Student: The target is Knr4/Smi1-like domain-containing protein from Nocardia, and these are the two starting sequences.
Target: MSFVADLVADLRRKGLTGPAQVKGCTAEEINALMEAQGVTSLPESYREFLECMGKDPYWLSQMGEWDYDWLLESKSLAREVVVEDYAGDFDGLEDIFVFQTHQGYMFYFFRGENLKDPDPRFYIFDGSRPIRLSDSTFNRWLSGLARYLPTELEMRNRNR
Starting binder: RYKYRDLYKEFGDALKDVTDEKEAEKIYEIYLEKFKEKFGPSEDFFFEFSFFFYFYINDVVLR

The predicted pose of the binder on its target:
């Protein structure tokens, strides 16, 4: 059983996947996403994420746009952000894979050299800082978000 | 579309040189009030912003 499949099963047992339940991508949808972003491989951990919940990651969407339909366009939008909003140069970023965005200005990505790593760290662009390497691998990041969900829901229930 | 984008960018810029969690929390409170003033109060937004802040501060700003 994969790490991500176990994580999703645990969220379901805790009632944290929402009324619509999470929904994964098919192999054809993953291939289309790879073609849209111009890559030939994906980290094993991220591919497992797509298979388990990539079409509708539900509560994890509190961190931004992770879903398959959005990601088909996300690299083009990242290019716009870098070039047009921050007057930057996208030449060093043509090989990236964008896996999450937030509000159309911030994006999370793997570099081309990391796409064959089974569970890589990732990079963040937010325009306010130099591109930054994460402290967490993708699986650790995802696990942290899932672990925090009960705390967030408890705070929501107390506040107003 | 992205009605919160400009204020989120401003918030990110305000955190640019912050290295202390207490200072980051003060800036969070300032921007929570700015979001409420510009867009009105929203419990759903409050929880989304608080979720974002927790992970953004820990994995982007302070790390």
């Amino acid at each position: 059983m994969s790490f991500v499949a176990d994580l999703v099963a645990d969220l379901r047992r805790k009632g944290l996947t929402g009324p619509a339940q999470v929904k994964g991508c098919t192999a054809e949808e993953i291939n289309a996403l790879m073609e849209a972003q111009g890559v030939t491989s994906l980290p094993e951990s991220y591919r497992e994420f797509l298979e388990c919940m990539g079409k509708d990651p539900y509560w994890l969407s509190q961190m931004g746009e992770w879903d398959y339909d959005w990601l088909l366009e996300s690299k083009s939008l990242a290019r716009e952000v870098v070039v047009e909003d921050y007057a930057g140069d996208f030449d060093g970023l043509e090989d990236i894979f964008v896996f999450q965005t937030h509000q159309g200005y911030m994006f999370y990505f793997f570099r081309g050299e990391n796409l064959k790593d089974p569970d890589p760290r990732f990079y963040i662009f937010d325009g306010s800082r130099p591109i930054r390497l994460s402290d967490s691998t993708f699986n650790r990041w995802l696990s942290g978000l899932a672990r925090y969900l009960p705390t967030e829901l408890e705070m929501r229930n107390r506040n107003r | 579309r992205y009605k919160y984008r400009d204020l989120y960018k401003e918030f990110g810029d305000a955190l640019k040189d912050v290295t202390d969690e207490k200072e980051a929390e003060k800036i969070y409170e300032i921007y929570l009030e700015k979001f409420k003033e510009k867009f009105g109060p929203s419990e759903d937004f409050f929880f989304e912003f608080s979720f974002f802040f927790y992970f953004y501060i820990n994995d982007v700003v302070l790390r």

Tutor: The structures are modelled and the effects on binding are estimated from them; no experiment has tested either.

Student: Would you tell me where the Glu43Leu variant stands relative to the reference, the starting binder, in binding the target?

Tutor: Level with the reference, by prediction. Residue 43 is on the binder's helix 3, where Glu43 touches the target's Arg160. Leu43 rests against the target's Asn159 instead. Perhaps the new apolar contact only offsets the loss of a negative charge near a positive one. The reference stays as it is.

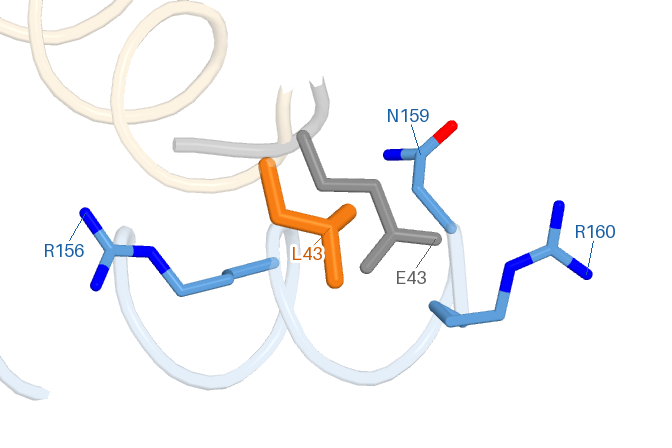
Close-up of Glu43Leu, with the old side chain in gray, the new one in orange and the target's Arg156, Asn159 and Arg160 in blue. These views use one predicted model apiece and draw its polar contacts as dashes; the description keeps to bonds found in a majority of the models.

Student: After Glu48Gln + Tyr54Glu, does the binder attach better than before?

Tutor: No, about as before, the model estimates. Both mutations are on helix 3. Glu48 only grazes the target's Gln62 and Glu152, while Gln48 makes a fuller contact with Gln62. Residue 54 stays against the target's Tyr148 as either Tyr or Glu. Nearby, binder Phe55 loses its contact with the target's Trp141, but Tyr56 gains a hydrogen bond to Arg129. These small gains and losses may cancel. The reference is unchanged.

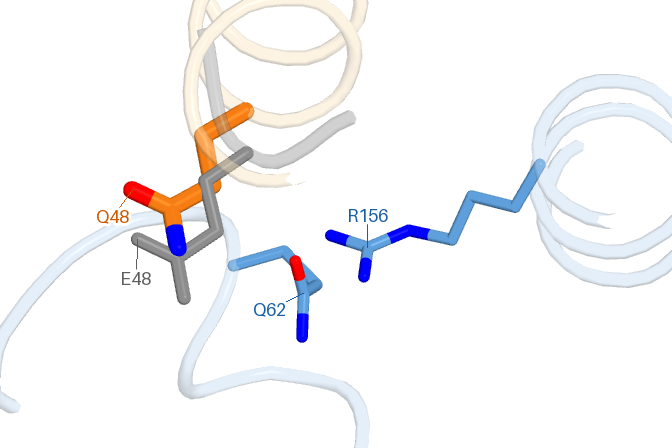
Close-up of Glu48Gln, with the target's Gln62 and Arg156.

Student: Does the Phe51Arg + Arg63Pro variant still hold onto the target as well as before?

Tutor: Yes, and even better, according to the prediction, so it becomes the reference. On helix 3, Phe51 lies against the target's Gln62, Met63 and Glu152. Arg51 keeps Gln62, adds Tyr148 and forms a salt bridge with Glu152, although it also sits near the like-charged Arg156. In the C-terminal loop, Arg63 gives up a backbone hydrogen bond to Arg132 and its contact with Asp135; Pro63 rests on Arg132. The new salt bridge is a plausible source of the gain, but the pair is not separated.

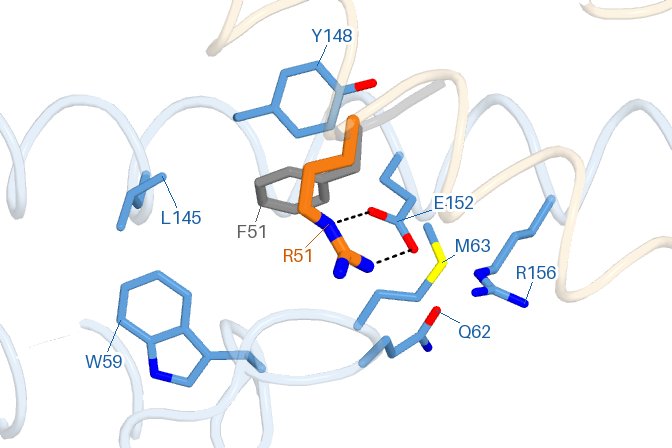
Close-up of Phe51Arg, with the target's Trp59, Gln62, Met63, Leu145, Tyr148, Glu152 and Arg156.

Student: Where does the Glu48Asp + Val60Ile variant stand against this new reference?

Tutor: Behind the reference, in the computed ranking. Both positions are on helix 3. Residue 48 has no steady target contact as Glu and just brushes Gln62 as Asp. Ile60 keeps Val60's contact with the target's Ile124 and gains a backbone hydrogen bond to Arg132, but loses Arg129. Binder Phe47 also loses Asn159. These mixed changes don't clearly explain the result, and neither mutation can be singled out. The reference stays.

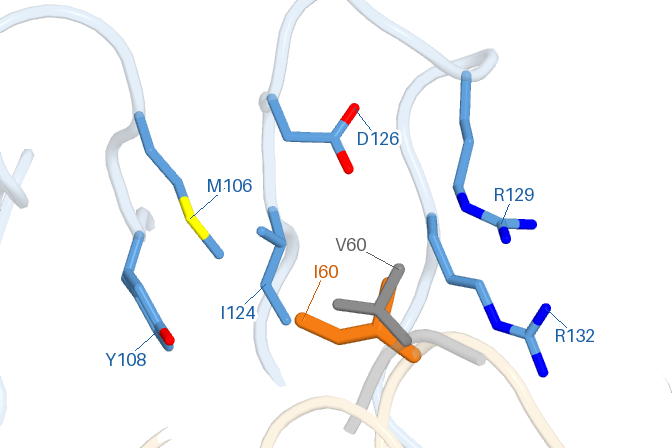
Close-up of Val60Ile, with the target's Met106, Tyr108, Ile124, Asp126, Arg129 and Arg132.

Student: With Tyr56Phe + Asp59Gly, does the binder attach to the target better than before?

Tutor: No, it is predicted to attach far less well. On helix 3, Tyr56 packs against the target's Met106 and hydrogen-bonds to Asp126 and Arg129. Phe56 has no hydroxyl; it loses those bonds and merely brushes Tyr108 and Arg129. Asp59 gives up its hydrogen bond to Trp141, while Gly59 bonds backbone to backbone with Asp135. Lost polar contacts probably contribute, in shares we can't assign. The variant is dropped.

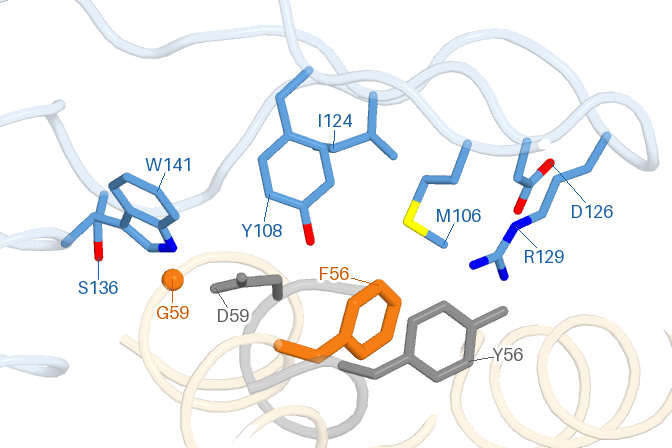
Close-up of Tyr56Phe + Asp59Gly, with the target's Met106, Tyr108, Ile124, Asp126, Arg129, Ser136 and Trp141.

Student: Does the Tyr8Val + Glu48Ile + Phe55Leu variant hold on as well as before?

Tutor: No, it holds on far less well in the prediction. In the reference, Tyr8 on helix 1 packs against the target's His102, Gln103 and Tyr105, and Phe55 on helix 3 against Gly144, Leu145 and Tyr148. Glu48 has no steady contact. The model finds no dependable placement for the variant, so its new contacts can't be read. Replacing two aromatic side chains with smaller aliphatic ones may be costly, but the three mutations remain entangled. The reference stands.

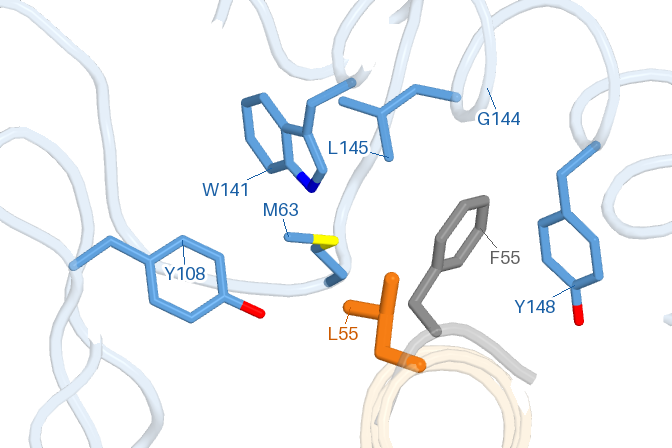
Close-up of Phe55Leu, with the target's Met63, Tyr108, Trp141, Gly144, Leu145 and Tyr148.

Student: Where does Arg5Gln + Phe55Trp stand?

Tutor: Far behind the reference, by prediction. On helix 1, Arg5 has a salt bridge with the target's Asp85, which uncharged Gln5 cannot make. Gln5 keeps the hydrogen bonds to the backbone of Gln103 and Gly104 but loses contact with Tyr105. On helix 3, Trp55 gains Met63 and loses Tyr148. Binder Asp44 also loses its salt bridge with Arg156. The lost charge pairing likely hurts, though Phe55Trp may share the blame. The reference is kept.

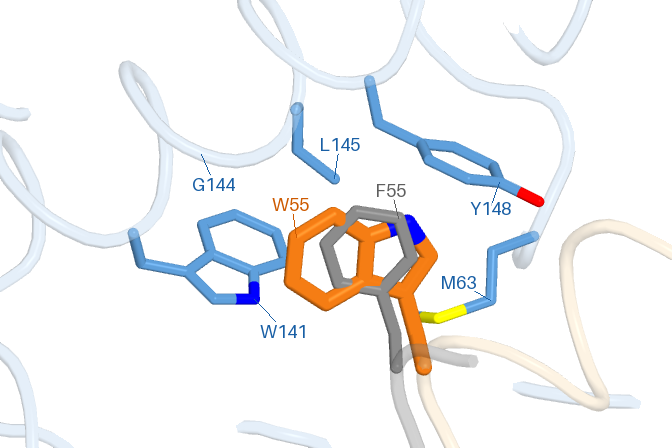
Close-up of Phe55Trp, with the target's Met63, Trp141, Gly144, Leu145 and Tyr148.

Student: And after Tyr2Phe + Lys9Asp + Tyr56Ala, is attachment better?

Tutor: No, much poorer, the model predicts. In the reference, Tyr2 in the N-terminal loop touches the target's Gln103 and Gly104. Lys9 on helix 1 packs on Tyr105 and hydrogen-bonds to Tyr86, and Tyr56 on helix 3 contacts Met106, Asp126 and Arg129. Again the variant has no trustworthy pose. Ala56 is too small and apolar to replace Tyr56's contacts, a possible factor, but the mutations can't be told apart. Nothing carries forward.

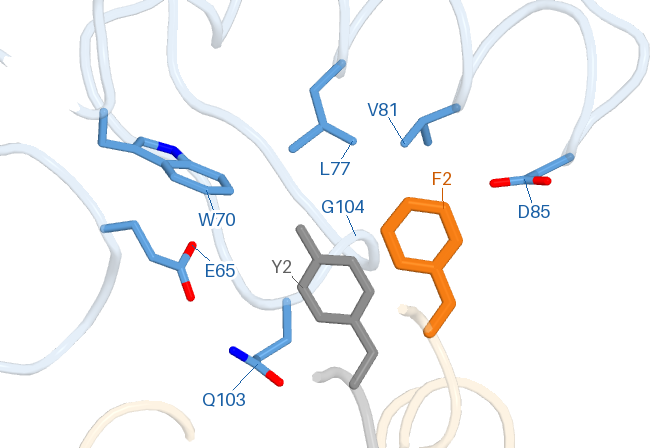
Close-up of Tyr2Phe, with the target's Glu65, Trp70, Leu77, Val81, Asp85, Gln103 and Gly104.

Student: Does the Lys16Arg + Glu43Leu + Phe47Ile variant hold on as well as before?

Tutor: Yes, and even better, by prediction; all three mutations enter the reference. On helix 1, Lys16 only grazes the target's Ser128 and Arg129, whereas Arg16 hydrogen-bonds to the backbone of Ser128, and its own backbone bonds to Arg129. On helix 3, Leu43 packs on Asn159, and Ile47 trades Asn159 for Glu152 while keeping Met155 and Arg156. The firmer contacts at 16 and 43 may help. Glu43Leu alone was neutral in the original binder, so the gain may come from another mutation or from the combination.

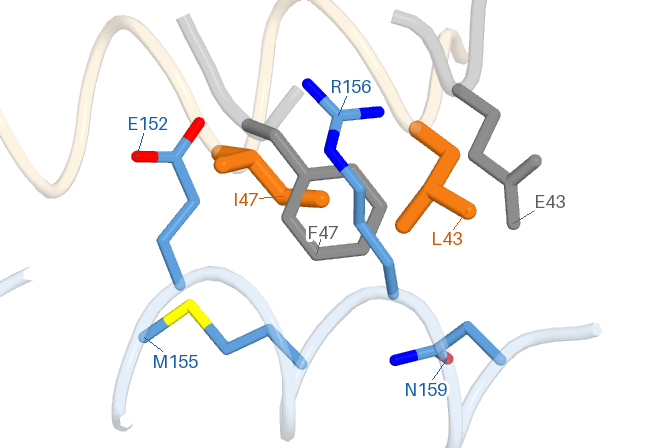
Close-up of Phe47Ile + Glu43Leu, with the target's Glu152, Met155, Arg156 and Asn159.

Student: Where does Leu15Tyr + Val60Glu stand relative to that?

Tutor: Far behind the reference, in the model's estimate. Leu15 on helix 1 makes a backbone hydrogen bond to the target's Arg129; Tyr15 has no steady contact. On helix 3, Val60 packs on Ile124 and Arg129, while Glu60 just touches Arg147. The whole binder shifts in its pose. A charged side chain is a poor substitute for an apolar one beside Ile124, which may be part of the cause. The reference remains.

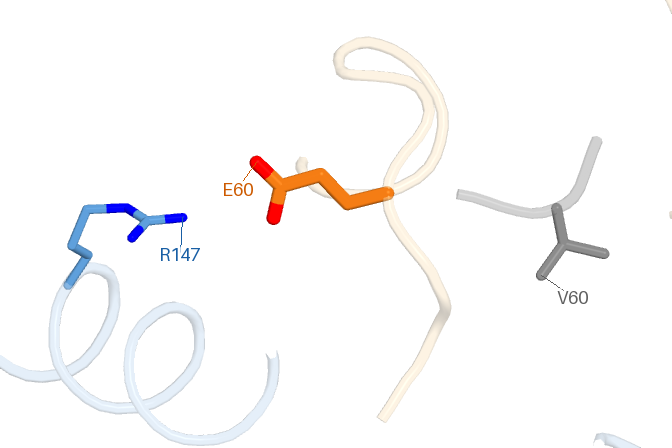
Close-up of Val60Glu, with the old binder laid onto the new pose and the target's Arg147 drawn.

Student: Does the binder attach better after Tyr2Phe alone?

Tutor: Yes, it attaches better, by prediction, and Phe2 joins the reference. In the N-terminal loop, Tyr2 contacts the target's Gln103 and Gly104. Phe2 keeps both and adds Glu65 and Trp70. Two backbone hydrogen bonds elsewhere disappear, from Arg5 and Val60. Losing the hydroxyl makes the ring less polar, which may suit the contact with Trp70.

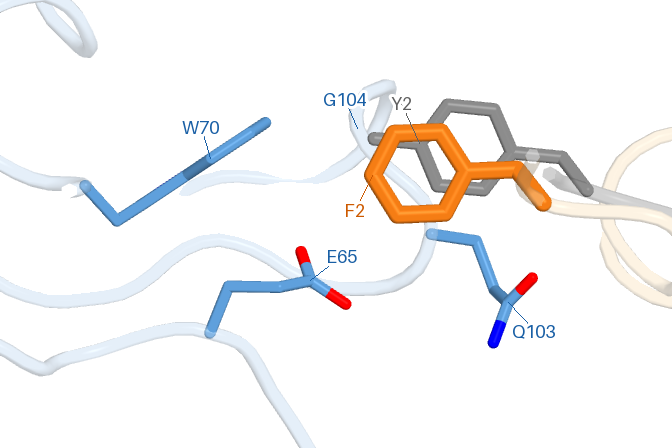
Close-up of Tyr2Phe, with the target's Glu65, Trp70, Gln103 and Gly104.

Student: Does Tyr8Leu + Arg16Asp + Ser50Tyr hold on as well?

Tutor: No, it is predicted to hold on far less well. On helix 1, Tyr8 packs on the target's His102, Gln103 and Tyr105, and Arg16 on Ser128. On helix 3, Ser50 only grazes Tyr148 and Met155. The variant's pose is too uncertain to read new contacts. Losing Tyr8's aromatic ring may matter, but Arg16Asp also reverses a charge, and no single mutation can be blamed. The reference holds.

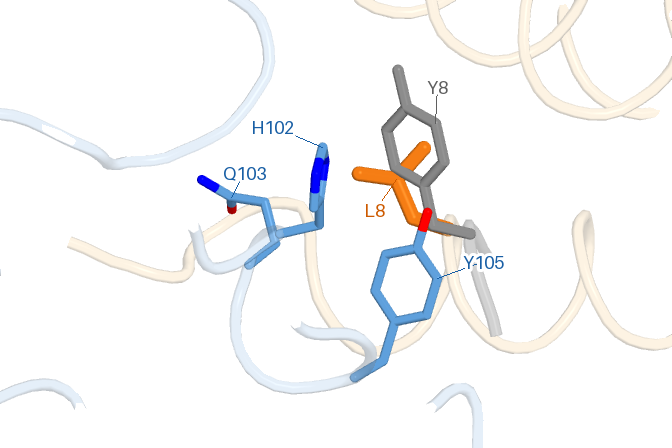
Close-up of Tyr8Leu, with the target's His102, Gln103 and Tyr105.

Student: Where does Gly12Asn + Asp13Glu stand?

Tutor: Behind the reference, by prediction. Both are on helix 1. Gly12 barely meets the target's Ser128; Asn12 hydrogen-bonds to Tyr105. Glu13 keeps a hydrogen bond to Ser128 but loses the backbone one that Asp13 has. Binder Tyr8 also loses Tyr105, and Tyr56 loses its packing on Asp126. Those losses may outweigh the new bond, but this pair can't show which mutation is responsible. Neither is adopted.

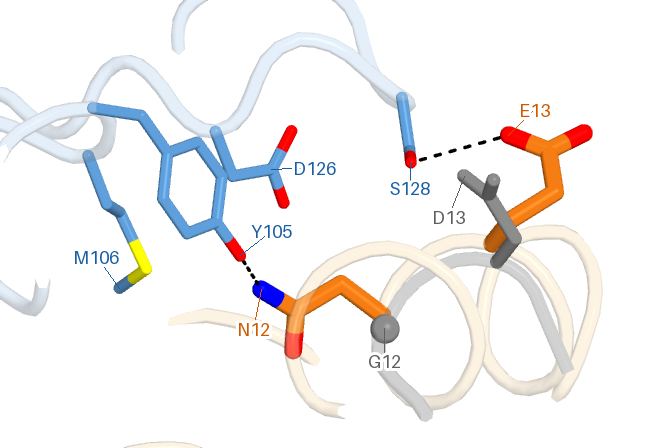
Close-up of Gly12Asn + Asp13Glu, with the target's Tyr105, Met106, Asp126 and Ser128.

Student: Then does Gly12Asn by itself make the binder attach better?

Tutor: No, it attaches less well, the model predicts. Asn12 again gains the hydrogen bond to the target's Tyr105. Yet binder Asp13 loses its backbone hydrogen bond to Ser128, Tyr56 its packing on Asp126, and Pro63 its contact with Arg132. A bulkier side chain in place of glycine may disturb its neighbours. Gly12 stays.

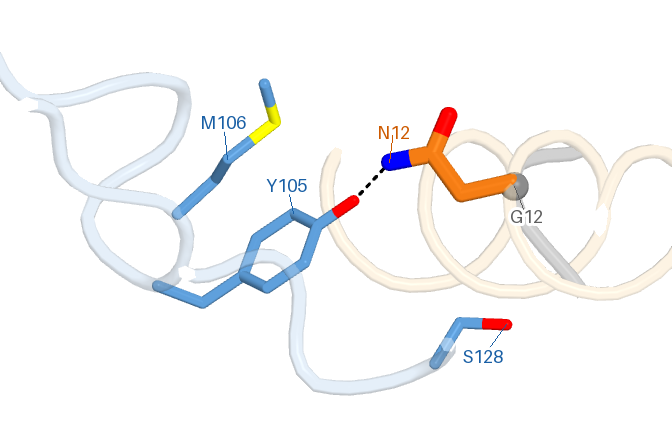
Close-up of Gly12Asn, with the target's Tyr105, Met106 and Ser128.

Student: And Asp13Glu by itself: does it hold on as well?

Tutor: Yes, just as well, by prediction. Asp13 makes both side-chain and backbone hydrogen bonds to the target's Ser128; Glu13 only packs against it. Both residues carry the same charge, yet the contacts don't explain why losing the bonds costs nothing. With this result, Gly12Asn looks like the likelier cause of the pair's decline. The reference keeps Asp13.

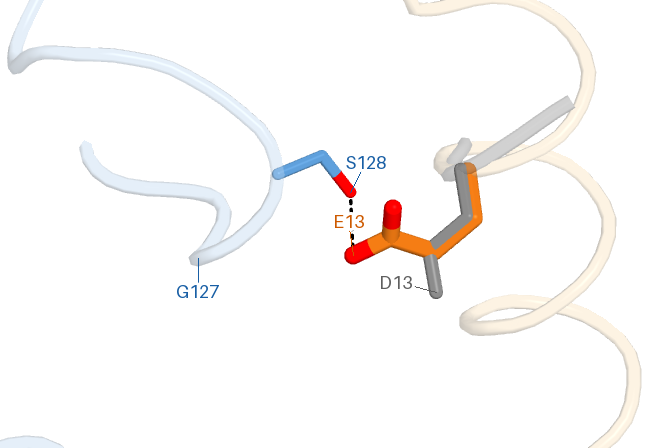
Close-up of Asp13Glu, with the target's Gly127 and Ser128.

Student: Where does Gly12Ser + Arg51Phe + Tyr56Phe stand?

Tutor: Behind the reference, by prediction. On helix 1, Ser12 gains hydrogen bonds to the target's Asp126 and Arg129. On helix 3, Phe51 packs on Gln62, Leu145 and Tyr148 but loses Arg51's salt bridge with Glu152. Phe56 keeps Met106 but loses Asp126. The missing salt bridge and hydrogen bond may outweigh the gains, though the three effects are not separated. The reference is unchanged.

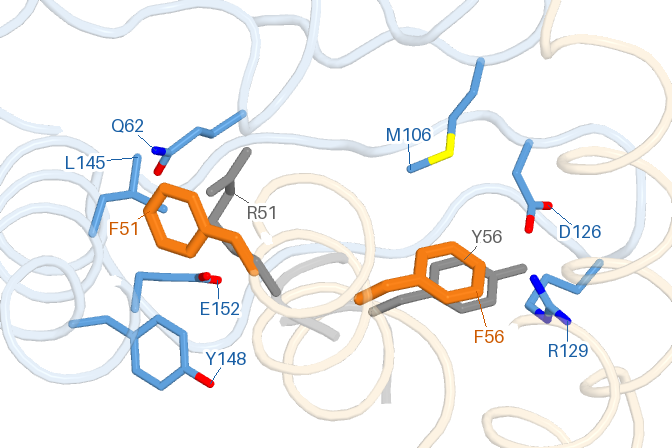
Close-up of Arg51Phe + Tyr56Phe, with the target's Gln62, Met106, Asp126, Arg129, Leu145, Tyr148 and Glu152.

Student: Which binder is the overall best, then?

Tutor: The Tyr2Phe variant, which also carries Lys16Arg, Glu43Leu, Phe47Ile, Phe51Arg and Arg63Pro. It is predicted to bind far better than the starting binder.
Final binder: RFKYRDLYKEFGDALRDVTDEKEAEKIYEIYLEKFKEKFGPSLDFFIEFSRFFYFYINDVVLP

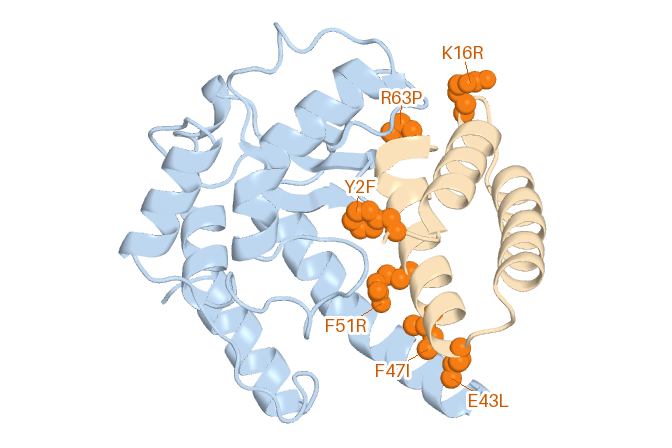
The whole final complex, with the target in pale blue, the binder in pale orange and the side chains that differ from the start as orange spheres.

Student: So what does this target want from a binder?

Tutor: The predictions favor an aromatic, apolar side chain at position 2, where Phe beats Tyr in a single-mutation comparison. They also favor keeping Gly12, since Asn alone weakens the predicted binding. Position 13 tolerates Asp or Glu.

Other lessons come from combined mutations and are less certain. On helix 1, keep Tyr8 against the target's His102, Gln103 and Tyr105, and Arg5 opposite Asp85. Arg16 near Ser128 belongs to a favorable set. On helix 3, Arg51 suits the negative Glu152, and Leu43 and Ile47 serve well together beside Asn159, Met155 and Arg156. Keep Phe55 near Leu145 and Tyr148, Tyr56 for both packing on Met106 and hydrogen bonding to Asp126, and Val60 against Ile124.

What to avoid is trimming the aromatics at 8 and 56, removing the charge at 5, or placing a charge at 60. Every variant with one of those changes is predicted to do worse, though always alongside other mutations. Extra contacts alone are no guarantee: Asn12 gains a hydrogen bond and still falls behind.